Interviewer: How does a nanobody grip a surface where hydrophobic side chains and exposed backbone lie among charged residues? The target is a DUF4251 domain-containing protein from Odoribacteraceae.

Its sequence: MKLFLLTLSLFIYLIVSGQTDKTRILTEFRHTQEIVESGKFRIDIHIATPLNGMNIAVDSAWIAIDGEKACGYLPYYSSGYSFPRLGAKGINFDNMPFNKSLKIKGRNDKKSLKYSFGIVGKNDIYRIQMDIQYDGRCYIYITSNNHSPISYVGDIIKSDRSD

The starting nanobody, numbered sequentially rather than by an antibody scheme: QVQLQESGGGLVQAGGSLRLSCAASGSIFGIYVMGWYRQAPGKLRELVAAIFQSGREFYADSVKGRFTISRDNAKNTVYLQMNSLKAEDTAVYYCNAAKFTDDEFTDYWGQGTQVTVSS

Predicted complex (target, then binder):
């Protein structure tokens, strides 16, 4: 009797815990999706990874989406280098128009968003592909006509709408 | 498949003008921007000017106020009007079209047209 009640209680606890985790993830995904679909959001970027290079901590890097226009600044590192190029001014676009592709990837509690667009920057035409996780973590891959590919990691700023 | 044909290059005196043309043909749906790059001997290729489907224009700082990009949608042709030309504008000019359809990026390039500015 006592052992059966203990095992039943543990089993019910594990089921409830698993459903609560899925509900949290689905709720976070909906919130992230609403932010992205609003067309007004900012990504703060803190890691850059050049092609065949190491992860580099960065600060003051970001992408801001505002409707059909975007701004951004991302420091640039050439393939195999860990220091900024003196001749490169970074990836920089200022209030430039773009057209996006936004798709949901995965199912249920494994969903993410694929957000892709091309944009004219100060020094090149850039192709930007973002994988946005349920919690707002962004994996960003950038290619261009004149520069080697580079990856970034950042997070969507989730503002408190209490005011 | 997109084909780009440049024309209008040549030899011109400093202070002179030239007009480059880039005619696009083939599967042009999904081209979101067209523009011009240039490459001088011993230098890296650089973006010069671009024009969006909306008609919005972009210019590199080195050419602002001297160059004007435009498009004729009926002819699928982009033009670069180059005024007040300087020796440092001497380069091969390449037309580029950037296409984005079905989550796929594709870029197309012209063969290049030589611009030579003599002093």
């Amino acid at each position: 009797m006592k052992l059966f009640l203990l095992t039943l209680s543990l089993f019910i606890y594990l089921i409830v815990s698993g459903q609560t985790d899925k509900t949290r993830i689905l709720t976070e995904f909906r919130h992230t999706q609403e932010i992205v679909e609003s067309g007004k959001f900012r990504i703060d970027i803190h890691i850059a990874t050049p092609l065949n290079g190491m992860n580099i901590a960065v600060d003051s890097a970001w992408i801001a989406i505002d409707g059909e226009k975007a701004c951004g600044y991302l420091p640039y590192y050439s393939s195999g280098y860990s220091f900024p190029r003196l001749g490169a001014k970074g990836i920089n676009f200022d209030n430039m128009p773009f057209n996006k592709s936004l798709k949901i990837k995965g199912r249920n509690d494994k969903k993410s968003l694929k957000y892709s667009f091309g944009i004219v920057g100060k020094n090149d035409i850039y192709r930007i592909q973002m994988d946005i996780q349920y919690d707002g973590r962004c994996y960003i891959y950038i290619t261009s006509n004149n520069h080697s590919p580079i990856s970034y990691v950042g997070d969507i700023i989730k503002s408190d709408r209490s005011d | 498949q997109v084909q780009l044909q440049e024309s209008g290059g040549g030899l011109v005196q400093a202070g002179g003008s030239l007009r480059l043309s880039c005619a696009a043909s083939g599967s042009i749906f999904g081209i979101y921007v067209m523009g011009w790059y240039r490459q001088a001997p011993g230098k890296l290729r650089e973006l010069v000017a671009a024009i969006f489907q909306s008609g919005r224009e972009f210019y590199a700082d080195s050419v602002k106020g001297r160059f004007t990009i435009s498009r004729d949608n009926a002819k699928n042709t982009v033009y670069l009007q180059m005024n007040s030309l300087k020796a440092e504008d001497t380069a091969v000019y390449y037309c580029n079209a950037a296409k984005f359809t079905d989550d796929e990026f594709t870029d197309y390039w012209g063969q290049g047209t030589q611009v030579t500015v003599s002093s």

Designer: The binder's CDR2 faces the target's Met96, Pro97 and Val120, its CDR3 reaches Lys103 and Arg127, and its framework meets the loops around Asp124 and Asn145. Every structure and effect here comes from a computed prediction of the interface, not a measurement. Each mutant is compared with the baseline, the best design so far.

Interviewer: Take N96G, in CDR3: good idea or bad idea for binding?

Designer: Bad idea; predicted binding drops sharply. The binder's Asn96 only grazes the target's Ile125 and Asn145, yet glycine leaves no reliable pose. Such light contact doesn't explain the loss. Glycine may loosen the base of CDR3, so Asn96 stays.

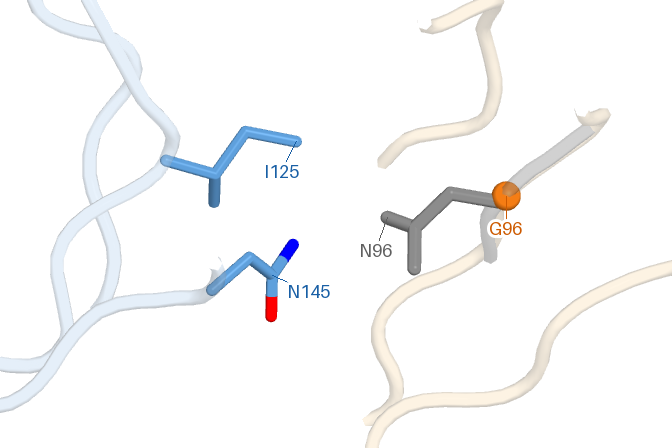
N96G overlaid on the baseline pose near the target's Ile125 and Asn145, with the old side chain gray, the new residue orange and target residues blue. The close-ups each come from a single predicted structure, whose polar contacts are dashed; the text follows the consensus of the predictions, so the two can differ.

Interviewer: Will the target be bound less tightly after R56S, in CDR2?

Designer: No, more tightly, by prediction. The binder's Arg56 rests against the target's Met96 and Pro97 and hydrogen-bonds to its Asn95 backbone, but also sits near its positive Lys69. Serine merely brushes Pro97, while the binder's Phe58 gains contact with the target's Gly121. Relief from charge repulsion plausibly outweighs the lost contacts. R56S joins the baseline.

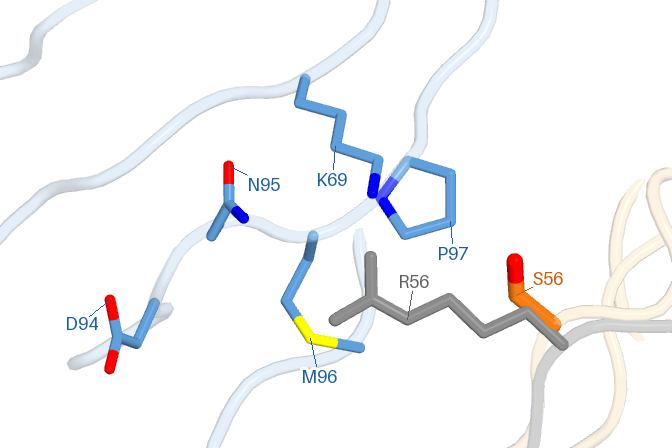
R56S with the target's Lys69, Asn95, Met96 and Pro97.

Interviewer: Does Y32K, in CDR1, reduce the binder's affinity?

Designer: Yes, predicted affinity falls steeply. The binder's Tyr32 lies against the target's Gly118, and with lysine no dependable pose emerges. Glycine leaves backbone exposed, which a flat ring probably covers better than a flexible, charged chain. Tyr32 stays.

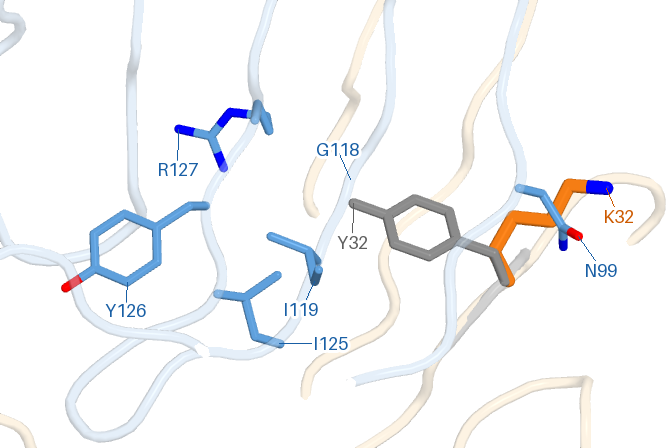
Y32K overlaid on the baseline pose, with the target's Gly118, Ile119 and Arg127.

Interviewer: And F52Y, in CDR2: good idea or bad?

Designer: Good idea; modelled affinity rises. Like phenylalanine, tyrosine nestles against the target's Met96, Pro97 and Val120, but it also hydrogen-bonds to the backbone of Pro97 and Val120. Those bonds may contribute to the gain, which comes despite the binder's Val33 losing the target's Ile125. The baseline now carries R56S/F52Y.

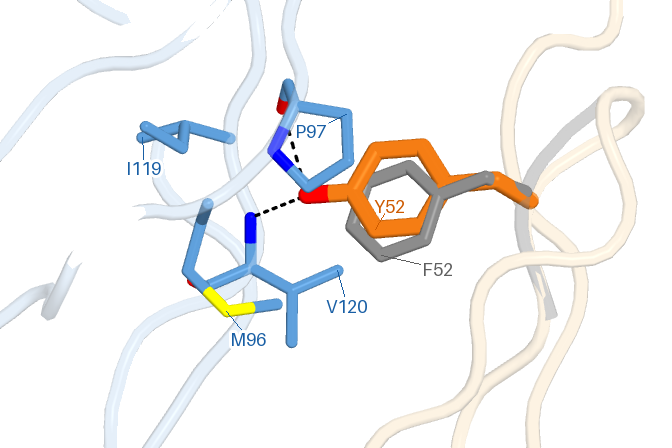
F52Y with the target's Met96, Pro97 and Val120.

Interviewer: Is the target held less tightly after Y52H?

Designer: No, about equally tightly in the prediction. Histidine keeps the target's Pro97 and hydrogen-bonds to its Asn99, giving up Met96, Val120 and the backbone bonds. The binder's Ser56 and Phe100 gain contacts, while its Asp103 loses a salt bridge and its Phe105 a contact. These trades may cancel. Tyr52 stays, though its bonds look replaceable.

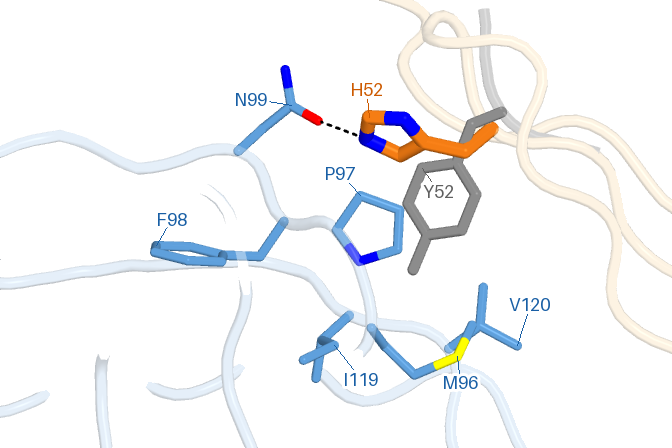
Y52H with the target's Met96, Pro97, Asn99 and Val120.

Interviewer: Does D103S, in CDR3, weaken binding?

Designer: No, computed affinity seems steady. The binder's Asp103 hydrogen-bonds to the target's Ser101 and leans on its Lys103, forming a salt bridge. Serine hydrogen-bonds to both without a charge, which suggests the bridge adds little. The baseline keeps aspartate.

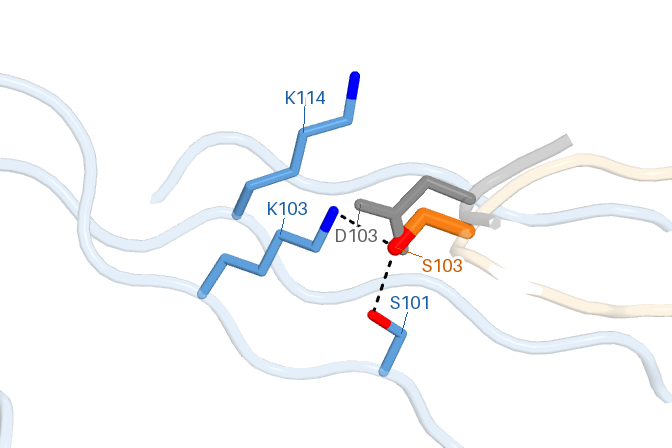
D103S with the target's Ser101, Lys103 and Lys114.

Interviewer: What about D103E: good or bad for binding?

Designer: Neither, really. Predicted binding holds steady. The longer glutamate still touches the target's Lys103, but loses the bond to Ser101 and forms its salt bridge with Lys105 instead. Switching lysine partners brings no evident advantage, so it isn't adopted.

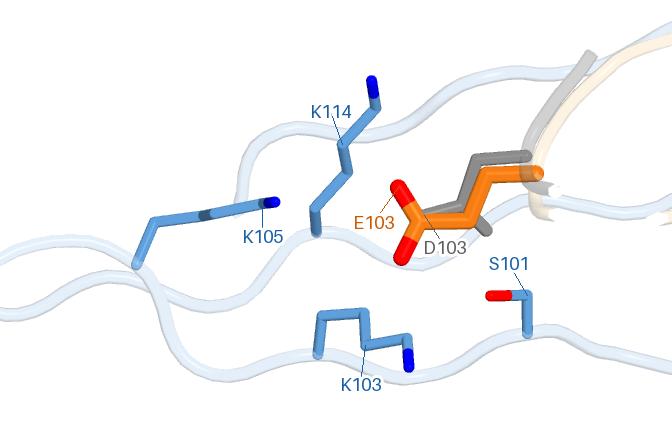
D103E with the target's Ser101, Lys103 and Lys105.

Interviewer: Will D103Q loosen the grip?

Designer: No, the expected grip is about the same. Glutamine keeps the hydrogen bond to the target's Ser101 and lies along Ser101, Lys103 and Lys114, with no salt bridge. A neutral polar group apparently serves as well as an acid here. Aspartate remains.

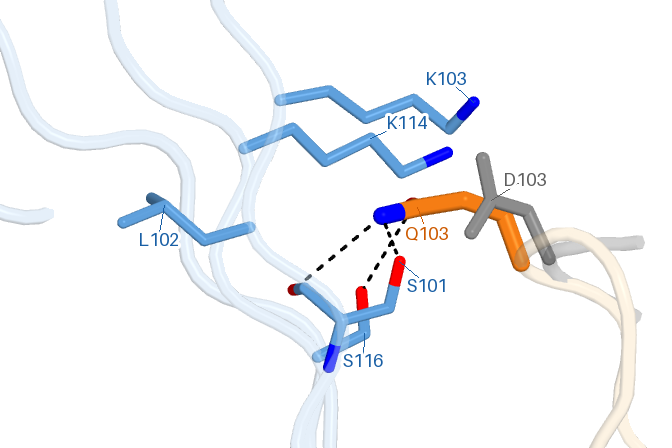
D103Q with the target's Ser101, Lys103 and Lys114.

Interviewer: Back in CDR2, does Y52V reduce affinity?

Designer: No, modelled affinity seems steady. Of tyrosine's partners on the target, valine keeps only Pro97, and it makes no hydrogen bonds. The binder's Val33 regains the target's Ile125, and its Ser56 settles against Pro97. Neighbours may compensate, but the backbone bonds cannot be the whole story, and the contacts don't fully explain why phenylalanine does worse. Tyr52 stays.

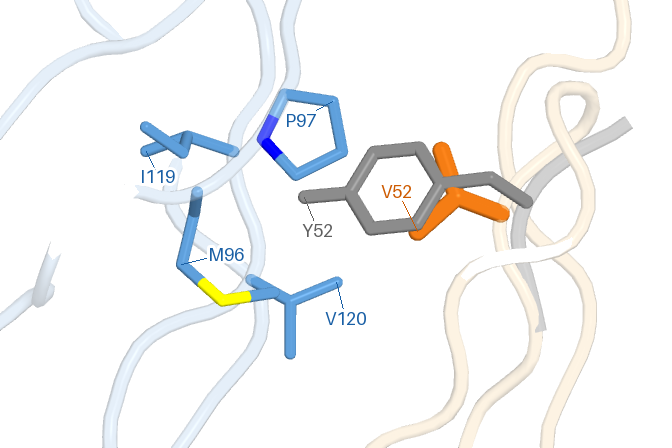
Y52V with the target's Met96, Pro97 and Val120.

Interviewer: Y32H, in CDR1: good idea or bad?

Designer: Neither; predicted binding hardly moves. Histidine covers the target's Gly118 as tyrosine does. The binder's Leu47 and Phe100 pick up the target's Ile125 and Phe117, respectively, while its Asp103 and Phe105 each give up a contact. Set beside lysine, this suggests that a flat ring is what suits the spot. Tyr32 is retained.

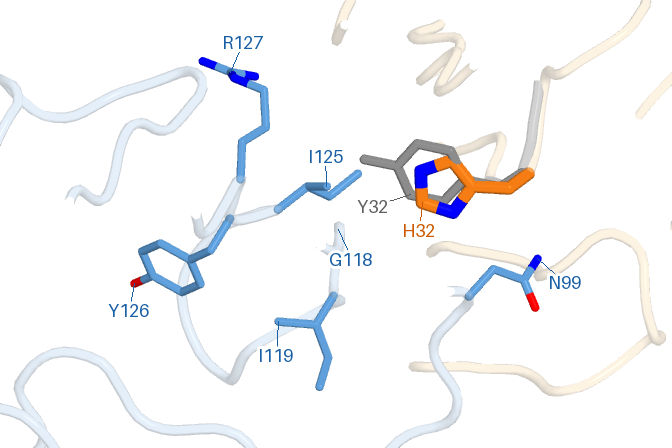
Y32H with the target's Gly118, Ile119 and Arg127.

Interviewer: Will the target be bound less tightly after Y52R?

Designer: Yes, far less tightly, by prediction. Arginine touches the target's Pro97 and Phe98 and hydrogen-bonds to Asn99 and the Pro97 backbone, but leaves Met96 and Val120. The pose shifts: the binder's Tyr37 loses its bond to the target's Ile125 backbone, and its Phe58 leaves Gly121. A long, charged side chain probably fits this hydrophobic patch poorly. Tyr52 stays.

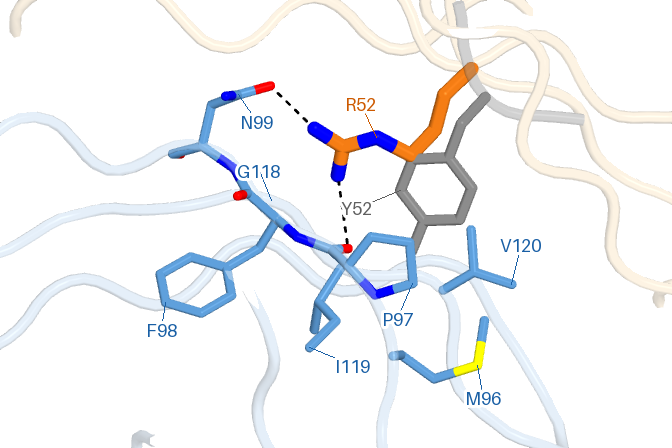
Y52R with the target's Pro97, Phe98, Asn99 and Val120.

Interviewer: Does the opposite charge, Y52D, reduce affinity?

Designer: Yes, computed affinity decreases greatly. Aspartate scarcely reaches the target's Pro97. The binder's Tyr32 and Val33 lose the target's Gly118 and Val120, respectively, and its Tyr37 again loses the backbone bond. Gains by the binder's Phe100 and Asp102, including a salt bridge from Asp102 to the target's Lys103, don't make up for it. Since smaller neutral residues are tolerated, the likely problem is shielding a charge from water. The baseline stands.

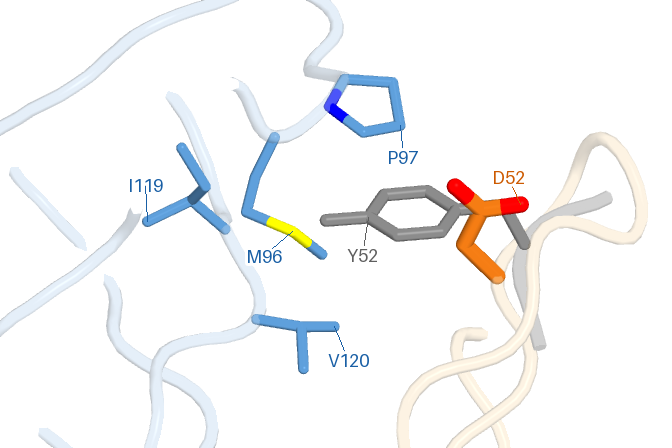
Y52D with the target's Met96, Pro97 and Val120.

Interviewer: In CDR3, is D107H a good idea or a bad one?

Designer: Neither, as predicted binding holds level. The binder's Asp107 forms a salt bridge with the target's Arg127. Histidine instead hydrogen-bonds to Arg127 and Asn145 and rests against Asn145, while the binder's Asp103 loses its hold on the target's Ser101 and Lys103. The new contacts may offset those losses. Asp107 stays.

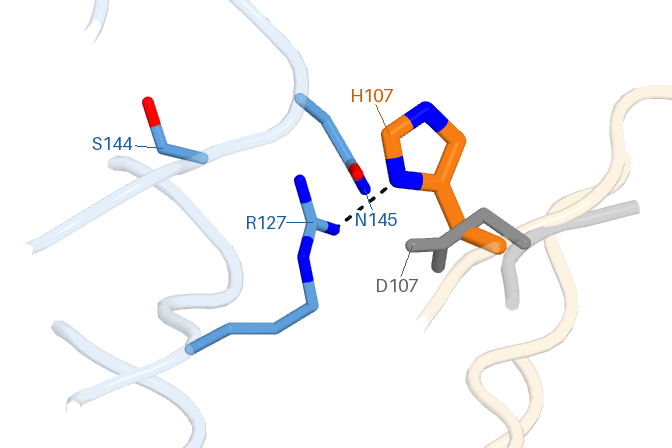
D107H with the target's Arg127, Ser144 and Asn145.

Interviewer: Is the target held less tightly after D103N?

Designer: No, about equally tightly in the model. Asparagine has nearly aspartate's shape without its charge, and keeps just the hydrogen bond to the target's Ser101. That is further evidence that pairing with the target's Lys103 is optional. The baseline is unchanged.

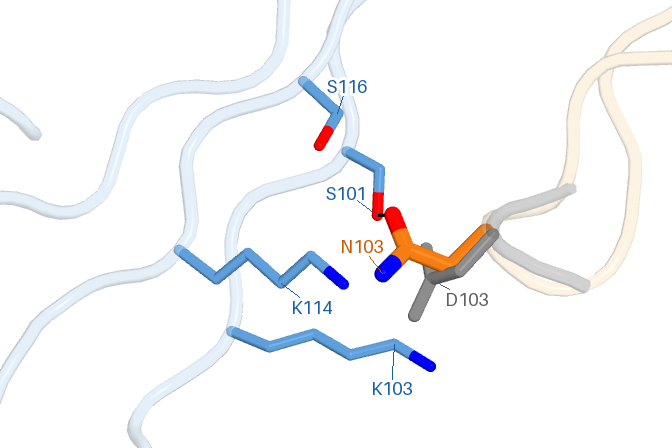
D103N with the target's Ser101, Lys103 and Lys114.

Interviewer: Does S56P, in CDR2, reduce affinity?

Designer: No, predicted affinity seems steady. Serine only skims the target's Pro97, and proline sits more snugly against it without clear benefit. Both are compact and uncharged, which fits the idea that shedding arginine's charge or bulk is what helps. Ser56 stays.

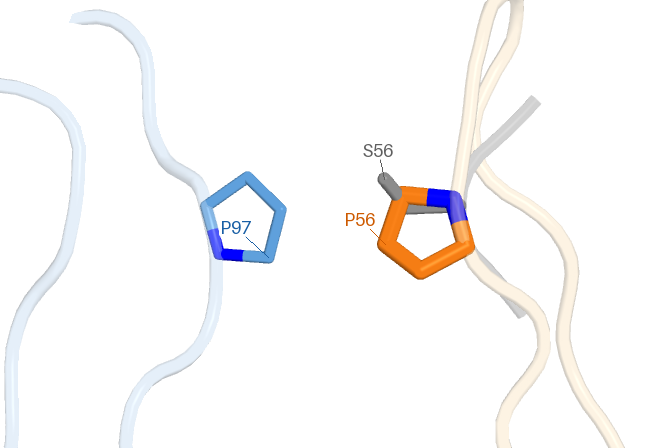
S56P with the target's Pro97.

Interviewer: Which design is best overall?

Designer: The one carrying R56S/F52Y. Its predicted binding is far better than the starting design's, and its interface is modelled with confidence.

Its sequence: QVQLQESGGGLVQAGGSLRLSCAASGSIFGIYVMGWYRQAPGKLRELVAAIYQSGSEFYADSVKGRFTISRDNAKNTVYLQMNSLKAEDTAVYYCNAAKFTDDEFTDYWGQGTQVTVSS

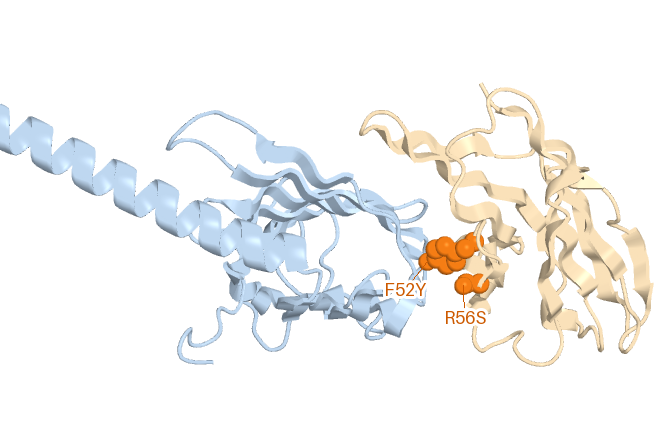
The final complex, with the target pale blue, the binder pale orange and the side chains changed by R56S/F52Y as orange spheres.

Interviewer: So what does this target want from a binder?

Designer: The predictions favor an uncharged residue at binder position 52, facing the target's Met96, Pro97 and Val120. Tyrosine beats phenylalanine, and histidine and valine do about as well as tyrosine. They also favor a compact, neutral residue at binder position 56, a flat ring at 32 over the target's Gly118, and asparagine over glycine at 96.

The binder's Tyr37, Arg45, Leu47 and Trp109 meet the target around Asp124 and Asn145, and its Phe58, Phe100 and Phe105 supply aromatic contacts. They look important, though no mutant tests them. Binder position 103 accepts varied polar side chains and 107 accepts histidine, so neither salt bridge appears essential. The choices to avoid, on these predictions, are either charge at binder position 52, lysine at 32, glycine at 96, and arginine at 56 beside the target's Lys69.